# Shaping a nanobody against a DUF779 domain-containing protein

A loop glutamate, with a phenylalanine as its next neighbour, gives this site on a DUF779 domain-containing protein its character: a negative charge amid aromatic side chains. The binder is a nanobody of 123 residues. No experiments are involved here, and both the structures and the effects on binding are computed.

Target sequence: MKVTATESCKALIDLLKSKHGELMFHQSGGCCDGSSPMCYPLGEFKVGGQDVLIGELVGCPFYMGKAQYKLWQHTDLTIDVVDGRGASFSLEIPEGKRFIVRSEICTI

Starting nanobody: EVQLVESGGGLVQPGGSLRLSCAASGFTLDTNSPIGWVRRAPGKGEELVARLSLRLRRTYYADSVKGRFTISADISKNTAYLQMNSLRVEDTAVYYCARKSVSLGGGDSNEIWGQGTLVTVSS

In silico complex, binder last:
Amino acid sequence: MKVTATESCKALIDLLKSKHGELMFHQSGGCCDGSSPMCYPLGEFKVGGQDVLIGELVGCPFYMGKAQYKLWQHTDLTIDVVDGRGASFSLEIPEGKRFIVRSEICTI
Amino acid sequence: EVQLVESGGGLVQPGGSLRLSCAASGFTLDTNSPIGWVRRAPGKGEELVARLSLRLRRTYYADSVKGRFTISADISKNTAYLQMNSLRVEDTAVYYCARKSVSLGGGDSNEIWGQGTLVTVSS
């Protein structure tokens, strides 16, 4: 399993790092069920035995829940960004943006 | 039952102050999850105004309120606060207290929201 970012995603991550310092990402739901990756300040949430480090985006660790990792571990993920609205603690939301997951497996 | 209940909103003149309270029930505020304030003004969408990371002992403020608003929490009272000073007309909004209540590996994300408290800044 590989996780990568589009150029627009990398640019947003750089902006968020300049505002908030070091970041972390977590995908708690499946890529096919409308779950978005969440972006938090590094260390804000405790990483536990139910989390798997699957890679980095612009030097920021990207975690997935162990159950989701077991289902999707043979899938590559591309993290993109779209314009979005919402009421969430993810750090991109005040920028009028939302991280999304793109994967070939989520075409069903 | 899990609830957040906001209070302290009202009508205030520009330059005035208000203190919002957010009482939690059905769960305990702890160091593992942030608590924050989101505001919704007509035609503006949602804005994360202030965010307190108890674990990191750090606060985050929107640029629009930095230096004027202060977020805090009293864990012994299970309550968070937003002190709003030097209020401006553009601060008029419904203010929601919010908390993310799950660990990263413990399941689906749960964001707990209050019902909101209206702040009106008008002369």

Residues are numbered sequentially along each chain, with no antibody numbering scheme. In the starting model, all three binding loops reach the target. Pro34 of CDR1 rests against target Glu44, Phe45 and Phe89, while Arg51, Ser53, Arg55 and Leu56 of CDR2 gather around that glutamate. Lys100 and Leu104 of CDR3 meet target Tyr40 and Phe45.

Each candidate carries mutations in the nanobody and is compared with the reference, meaning the best design so far.

## S33R, L104I and D108Q

Is the candidate with S33R, L104I and D108Q expected to keep, gain or lose binding?

It is likely to keep it, and the reference is unchanged. In CDR3, Ile104 gives up the leucine's contacts with target His26, Tyr40 and Phe45, and binder Lys100 and Gly105 lose hydrogen bonds. In return, Arg33 in CDR1 reaches target Phe45, and the backbones of binder Gln108 and Asn32 bond to target Asp33 and Lys46, respectively. The gains and losses may cancel.

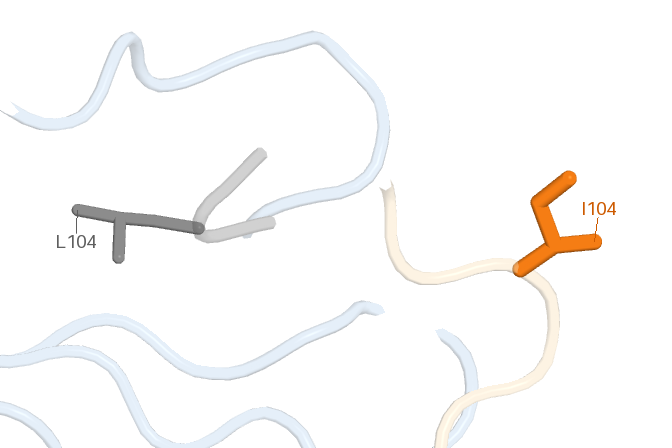
L104I, with the old binder laid onto the new pose, the old side chain gray and the new one orange; target residues, blue in close-ups, are too distant to appear. Each close-up shows one of several predicted models, with close polar atoms joined by dashes; the text counts only contacts that most of the models share.

## G106L

How, does G106L change predicted binding?

It leaves binding about as it is, and the mutation is not kept. Neither glycine nor leucine at this CDR3 position holds a steady contact, so the added hydrophobic group apparently has nothing to bury itself against. Binder Leu104 loses its backbone hydrogen bond to target His26 at no evident cost.

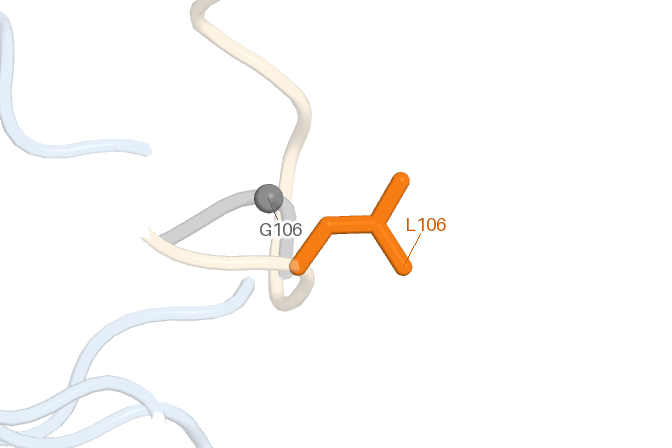
G106L, with the old binder laid onto the new pose and no target residue near enough to draw.

## R51E

Is the R51E candidate predicted to bind more strongly or more weakly than the reference?

More weakly. Arg51 in CDR2 forms a salt bridge with target Glu44, whereas the glutamate version cannot be placed reliably on the target. Trading an attraction for two neighbouring negative charges is a plausible cause.

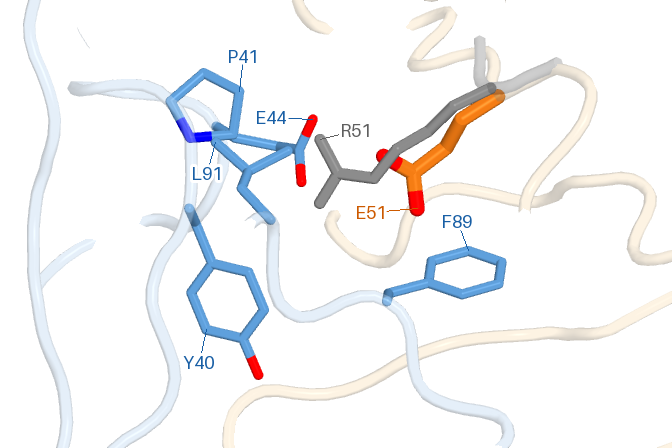
R51E laid onto the earlier pose, among target Tyr40, Pro41, Glu44, Phe89 and Leu91.

## R55Y

Which label fits the computed effect of R55Y: beneficial, detrimental or neutral?

Detrimental. Arg55 in CDR2 hydrogen-bonds to the backbone of target Gly43 and lies along Glu44 and Lys46. With tyrosine, the pose is uncertain. A rigid ring may be unable to follow this target loop as the flexible arginine does.

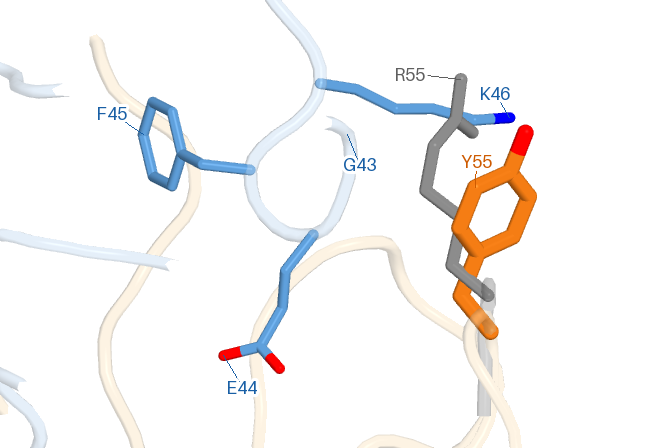
R55Y beside target Gly43, Glu44, Phe45 and Lys46.

## P34R, S53R and L104V

Would ordering P34R, S53R and L104V together give me a better binder?

No, a worse one is predicted. The mutations replace Pro34 at the target's two phenylalanines, Ser53 with its hydrogen bond to target Glu44, and Leu104 beside target His26. No dependable pose emerges. Two long arginines may crowd the interface, but the three effects cannot be separated.

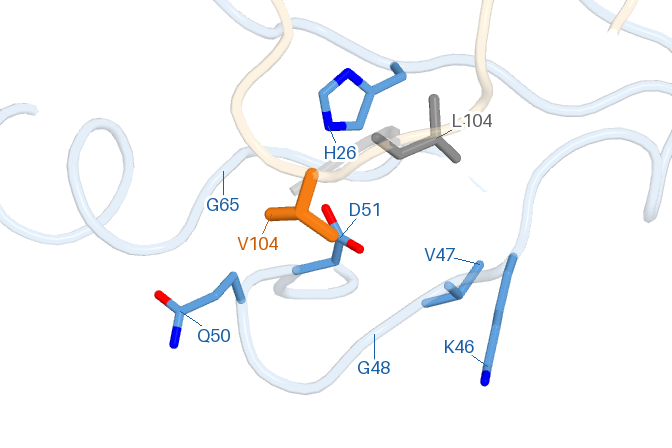
L104V laid onto the earlier pose, near target His26, Lys46, Gln50 and Asp51.

## P34W, V102T and S109D

Should I expect P34W, V102T and S109D to keep, gain or lose binding?

A large gain is predicted, and this candidate becomes the reference. Trp34 retains the proline's partners, adds target Pro41 and Leu91, and hydrogen-bonds to Glu44. In CDR3, where valine only grazes target Phe45, Thr102 settles against Glu44 and Phe45 and bonds backbone to backbone with Lys46, a target residue that binder Leu104 now also bonds to. Position 109 has no lasting contact either way.

Broader packing and backbone pairing seem to outweigh the loss of the binder's Arg51 salt bridge and Arg55 bond to target Gly43, though no single mutation can take the credit.

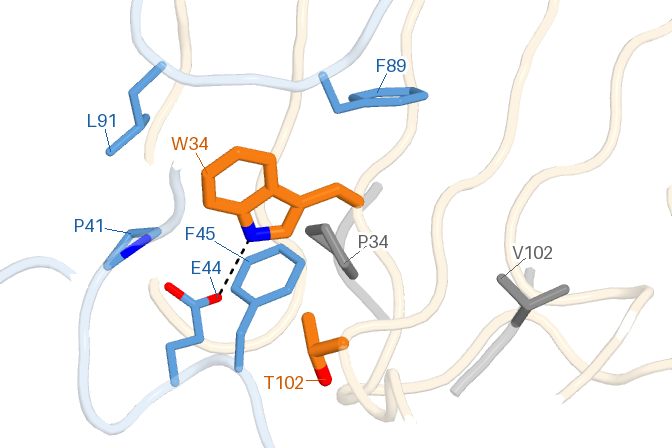
P34W and V102T with target Pro41, Glu44, Phe45, Phe89 and Leu91.

## T102Y

Briefly, what does T102Y do to binding?

It sharply erodes predicted binding. Thr102 sits close against target Glu44 and Phe45, its backbone paired with Lys46, and the tyrosine candidate finds no convincing placement. Backbone pairing needs a close approach, which a bulky ring probably obstructs.

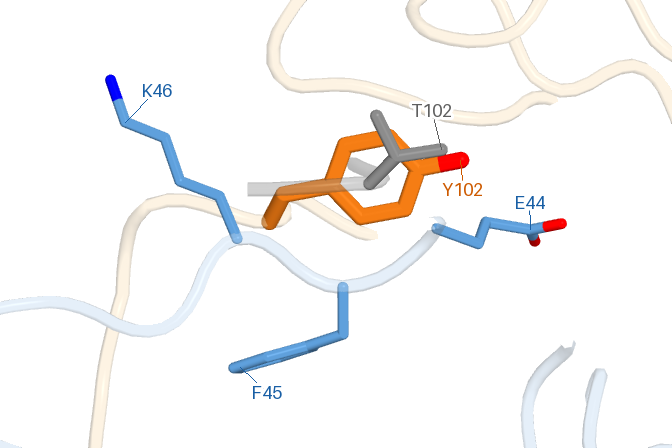
T102Y next to target Glu44, Phe45 and Lys46.

## R51L

Does R51L make a stronger or weaker binder than the reference?

A far weaker one, by prediction. In this reference, Arg51 leans on target Phe89 without a salt bridge, and leucine keeps that contact. Elsewhere, binder Tyr60 trades target Pro94 for His20 and Leu91, binder Leu48 gains a backbone bond to target Gly86, and binder Leu104 leaves target Met24. These exchanges do not explain so large a drop, although a positive charge near target Glu44 may still matter.

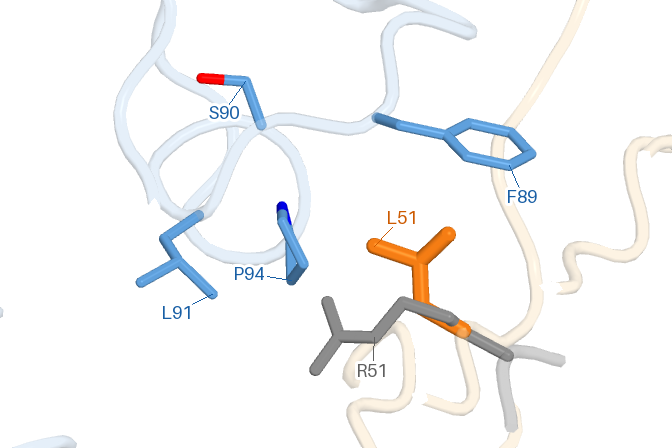
R51L with target Phe89, Ser90, Leu91 and Pro94.

## R51M, S101N and L104Y

Is the combination of R51M, S101N and L104Y beneficial, detrimental or neutral?

Detrimental, as modelled. Met51 still meets target Phe89, and Asn101, like the serine, only brushes target Phe45. Tyr104 also just skims that ring, losing the leucine's spread across target Met24, His26, Tyr40, Phe45 and Lys46. Binder Trp34 gains target Tyr40 but loses Phe45 and its bond to Glu44. Both the thinner CDR3 packing and the missing arginine could contribute.

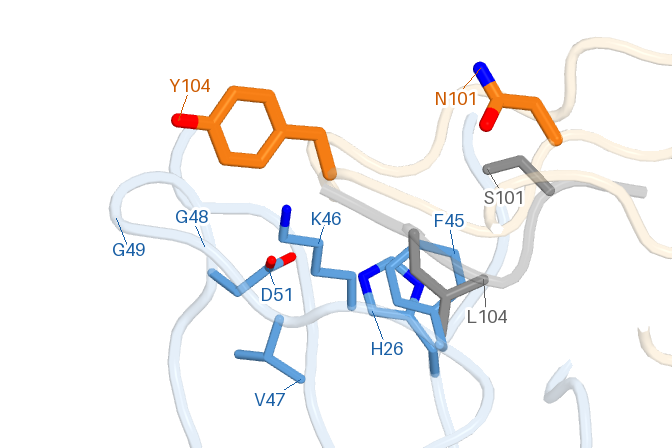
L104Y and S101N near target His26, Phe45, Lys46 and Asp51.

## S101K

Would I get a better binder by ordering S101K?

No, it is expected to be much worse. Ser101 in CDR3 hardly reaches target Phe45, and lysine finds no stable partner. Binder Trp34 exchanges target Pro41 and Leu91 for Tyr40, and binder Ser53 loses its bond to target Glu44. The harm therefore looks indirect, perhaps arising from how the loops sit together.

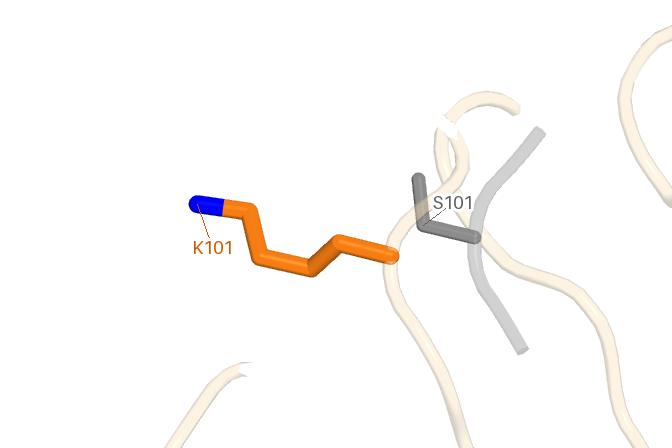
S101K, with no target residue within drawing distance.

## W34M

Is W34M likely to keep, gain or lose binding?

It is predicted to lose a great deal. Met34 touches target Tyr40 and Glu44 but lacks the tryptophan's hydrogen bond and its contacts with Pro41, Phe45, Phe89 and Leu91. The pose shifts: binder Ser53 and Arg55 gain contacts, while Lys100 comes away from target Tyr40 and Phe45. A slim, flexible chain may fill this aromatic patch poorly.

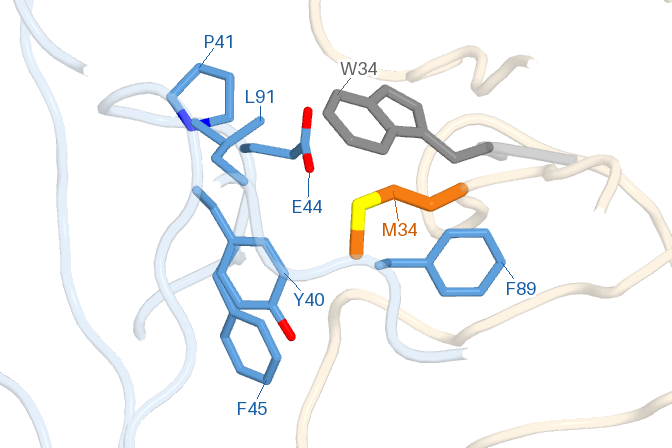
W34M among target Tyr40, Pro41, Glu44, Phe45, Phe89 and Leu91.

## I35E

In short, how does I35E affect binding?

It erodes computed binding severely. Both residues at this CDR1 position make only glancing contact with target Phe89, and binder Leu48 even gains a contact with target Pro94, so the contacts do not account for the result. One possibility is that isoleucine supports the nanobody's own hydrophobic packing, where a charge would be costly.

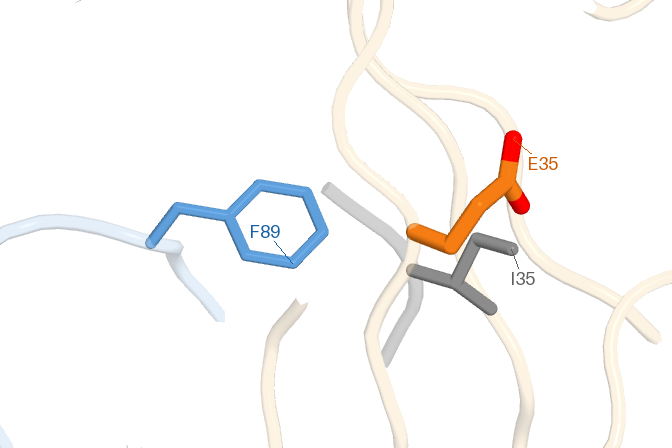
I35E alongside target Phe89.

## L56R, T102W and E111V

Is the candidate with L56R, T102W and E111V stronger or weaker than the reference?

Its predicted binding is far weaker. In the reference, Leu56 in CDR2 touches target Glu44, Thr102 follows the same target loop, and Glu111 in CDR3 touches target Phe89. The new pose is too uncertain to read. Tryptophan at 102 echoes the bulk of T102Y, but the other mutations may share the blame.

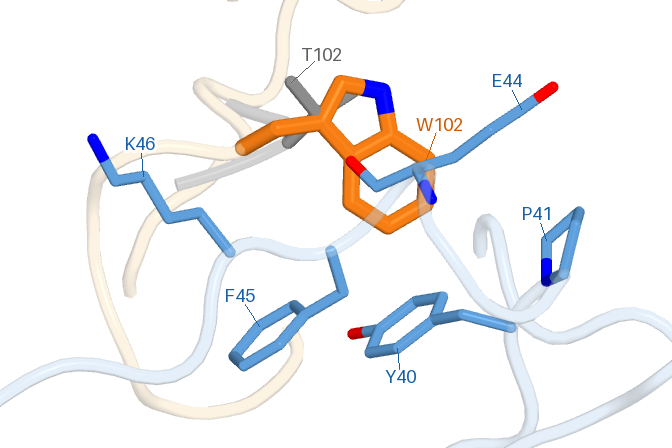
T102W with target Tyr40, Pro41, Glu44, Phe45 and Lys46.

## W34L

How should W34L be labelled: beneficial, detrimental or neutral?

Beneficial in the prediction, and it becomes the reference. Leu34 contacts target Tyr40, Glu44 and Phe89, a smaller footprint than the tryptophan's. As the pose shifts, binder Lys100 leaves target Tyr40 and Phe45, but Arg51 regains its salt bridge to target Glu44 and hydrogen-bonds to the backbone of Phe89 in place of packing against it.

Methionine also shifts the pose, yet it loses target Phe89 and does not restore the bridge. Leucine's compact, branched shape may allow hydrophobic packing and charge pairing at once.

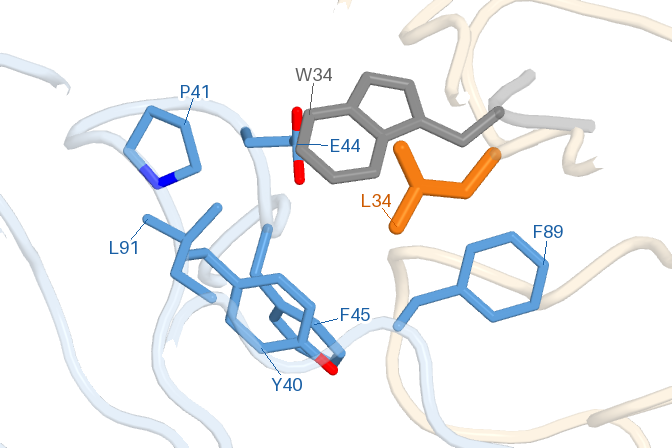
W34L among target Tyr40, Pro41, Glu44, Phe45, Phe89 and Leu91.

## R55D, T102E and L104Y

Would an order for R55D, T102E and L104Y improve on the binder I have now?

No, the prediction is a much worse binder. Arg55 and Thr102 both hydrogen-bond to the backbone of target Glu44, and Leu104 now rests on target Gln50. Their replacements yield no trustworthy pose. Carboxylates cannot donate such bonds and may be repelled by the glutamate, though none of these mutations is tested alone.

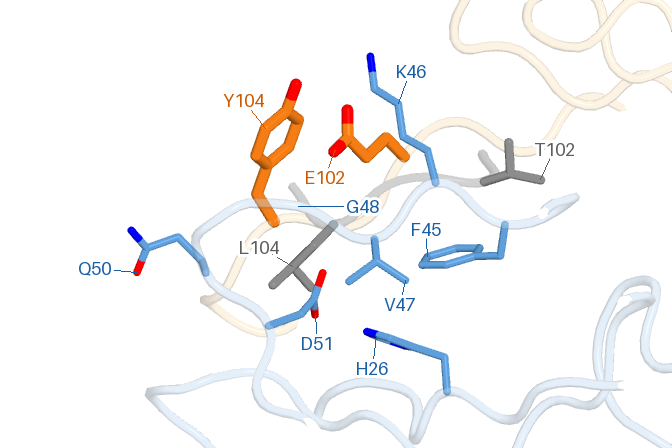
T102E and L104Y near target His26, Phe45, Lys46, Gln50 and Asp51.

## R55Y, R58N and R99I

With R55Y, R58N and R99I, is binding expected to hold, rise or fall?

It is expected to fall steeply. In CDR2, Arg55 and Arg58 bond to the target backbone at Glu44 and His20, respectively, while Arg99 in CDR3 scarcely meets target Phe89. Without them, the model cannot settle on a placement. R55Y is unfavourable alone in the starting design, so it probably contributes here too.

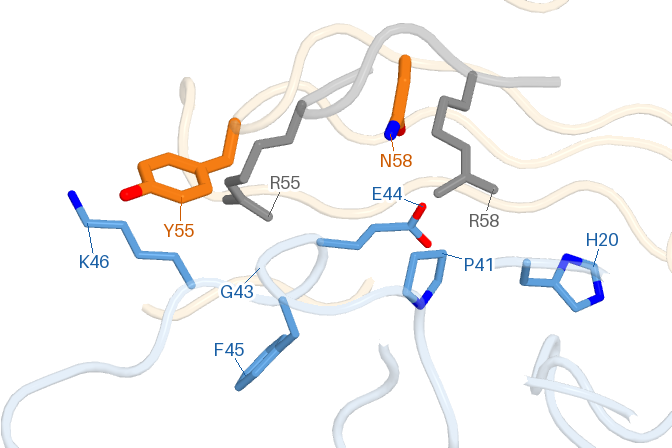
R55Y and R58N with target His20, Pro41, Gly43, Glu44, Phe45 and Lys46.

## The design with P34L, V102T and S109D

Which design comes out best overall?

The W34L candidate does, differing from the start by P34L, V102T and S109D. It is predicted to bind far better than the starting nanobody, and its interface is modelled with confidence.

Final sequence: EVQLVESGGGLVQPGGSLRLSCAASGFTLDTNSLIGWVRRAPGKGEELVARLSLRLRRTYYADSVKGRFTISADISKNTAYLQMNSLRVEDTAVYYCARKSTSLGGGDDNEIWGQGTLVTVSS

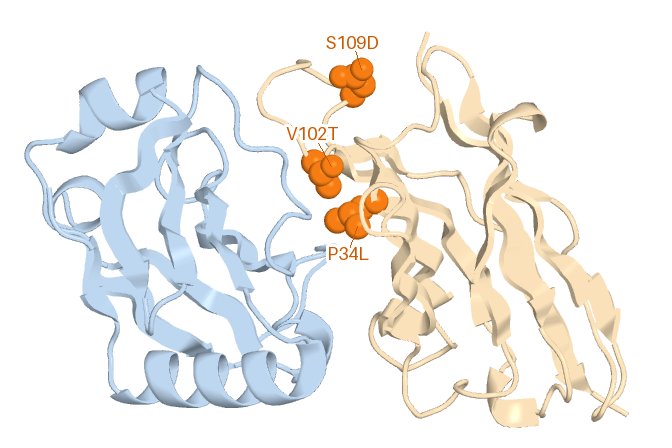
The whole final complex, with the target pale blue, the binder pale orange and the side chains that differ from the start as orange spheres.

So what does this target want from a binder?

The predictions favour surrounding target Glu44 with positive charge and hydrogen-bond donors while covering the nearby aromatic rings. On the binder, that means arginine at 51 for the salt bridge, serine at 53 for a hydrogen bond, arginine at 55 for the target backbone and leucine at 56 for packing. Position 34 does best with a hydrophobic side chain that reaches target Phe89, with leucine ahead of tryptophan. Position 102 suits a small residue such as threonine, whose backbone can pair with target Lys46.

The predictions argue against replacing binder Arg51 or Arg55, and against methionine at 34 or a large ring at 102. They also disfavour glutamate at 35 and lysine at 101, even though those positions hardly touch the target.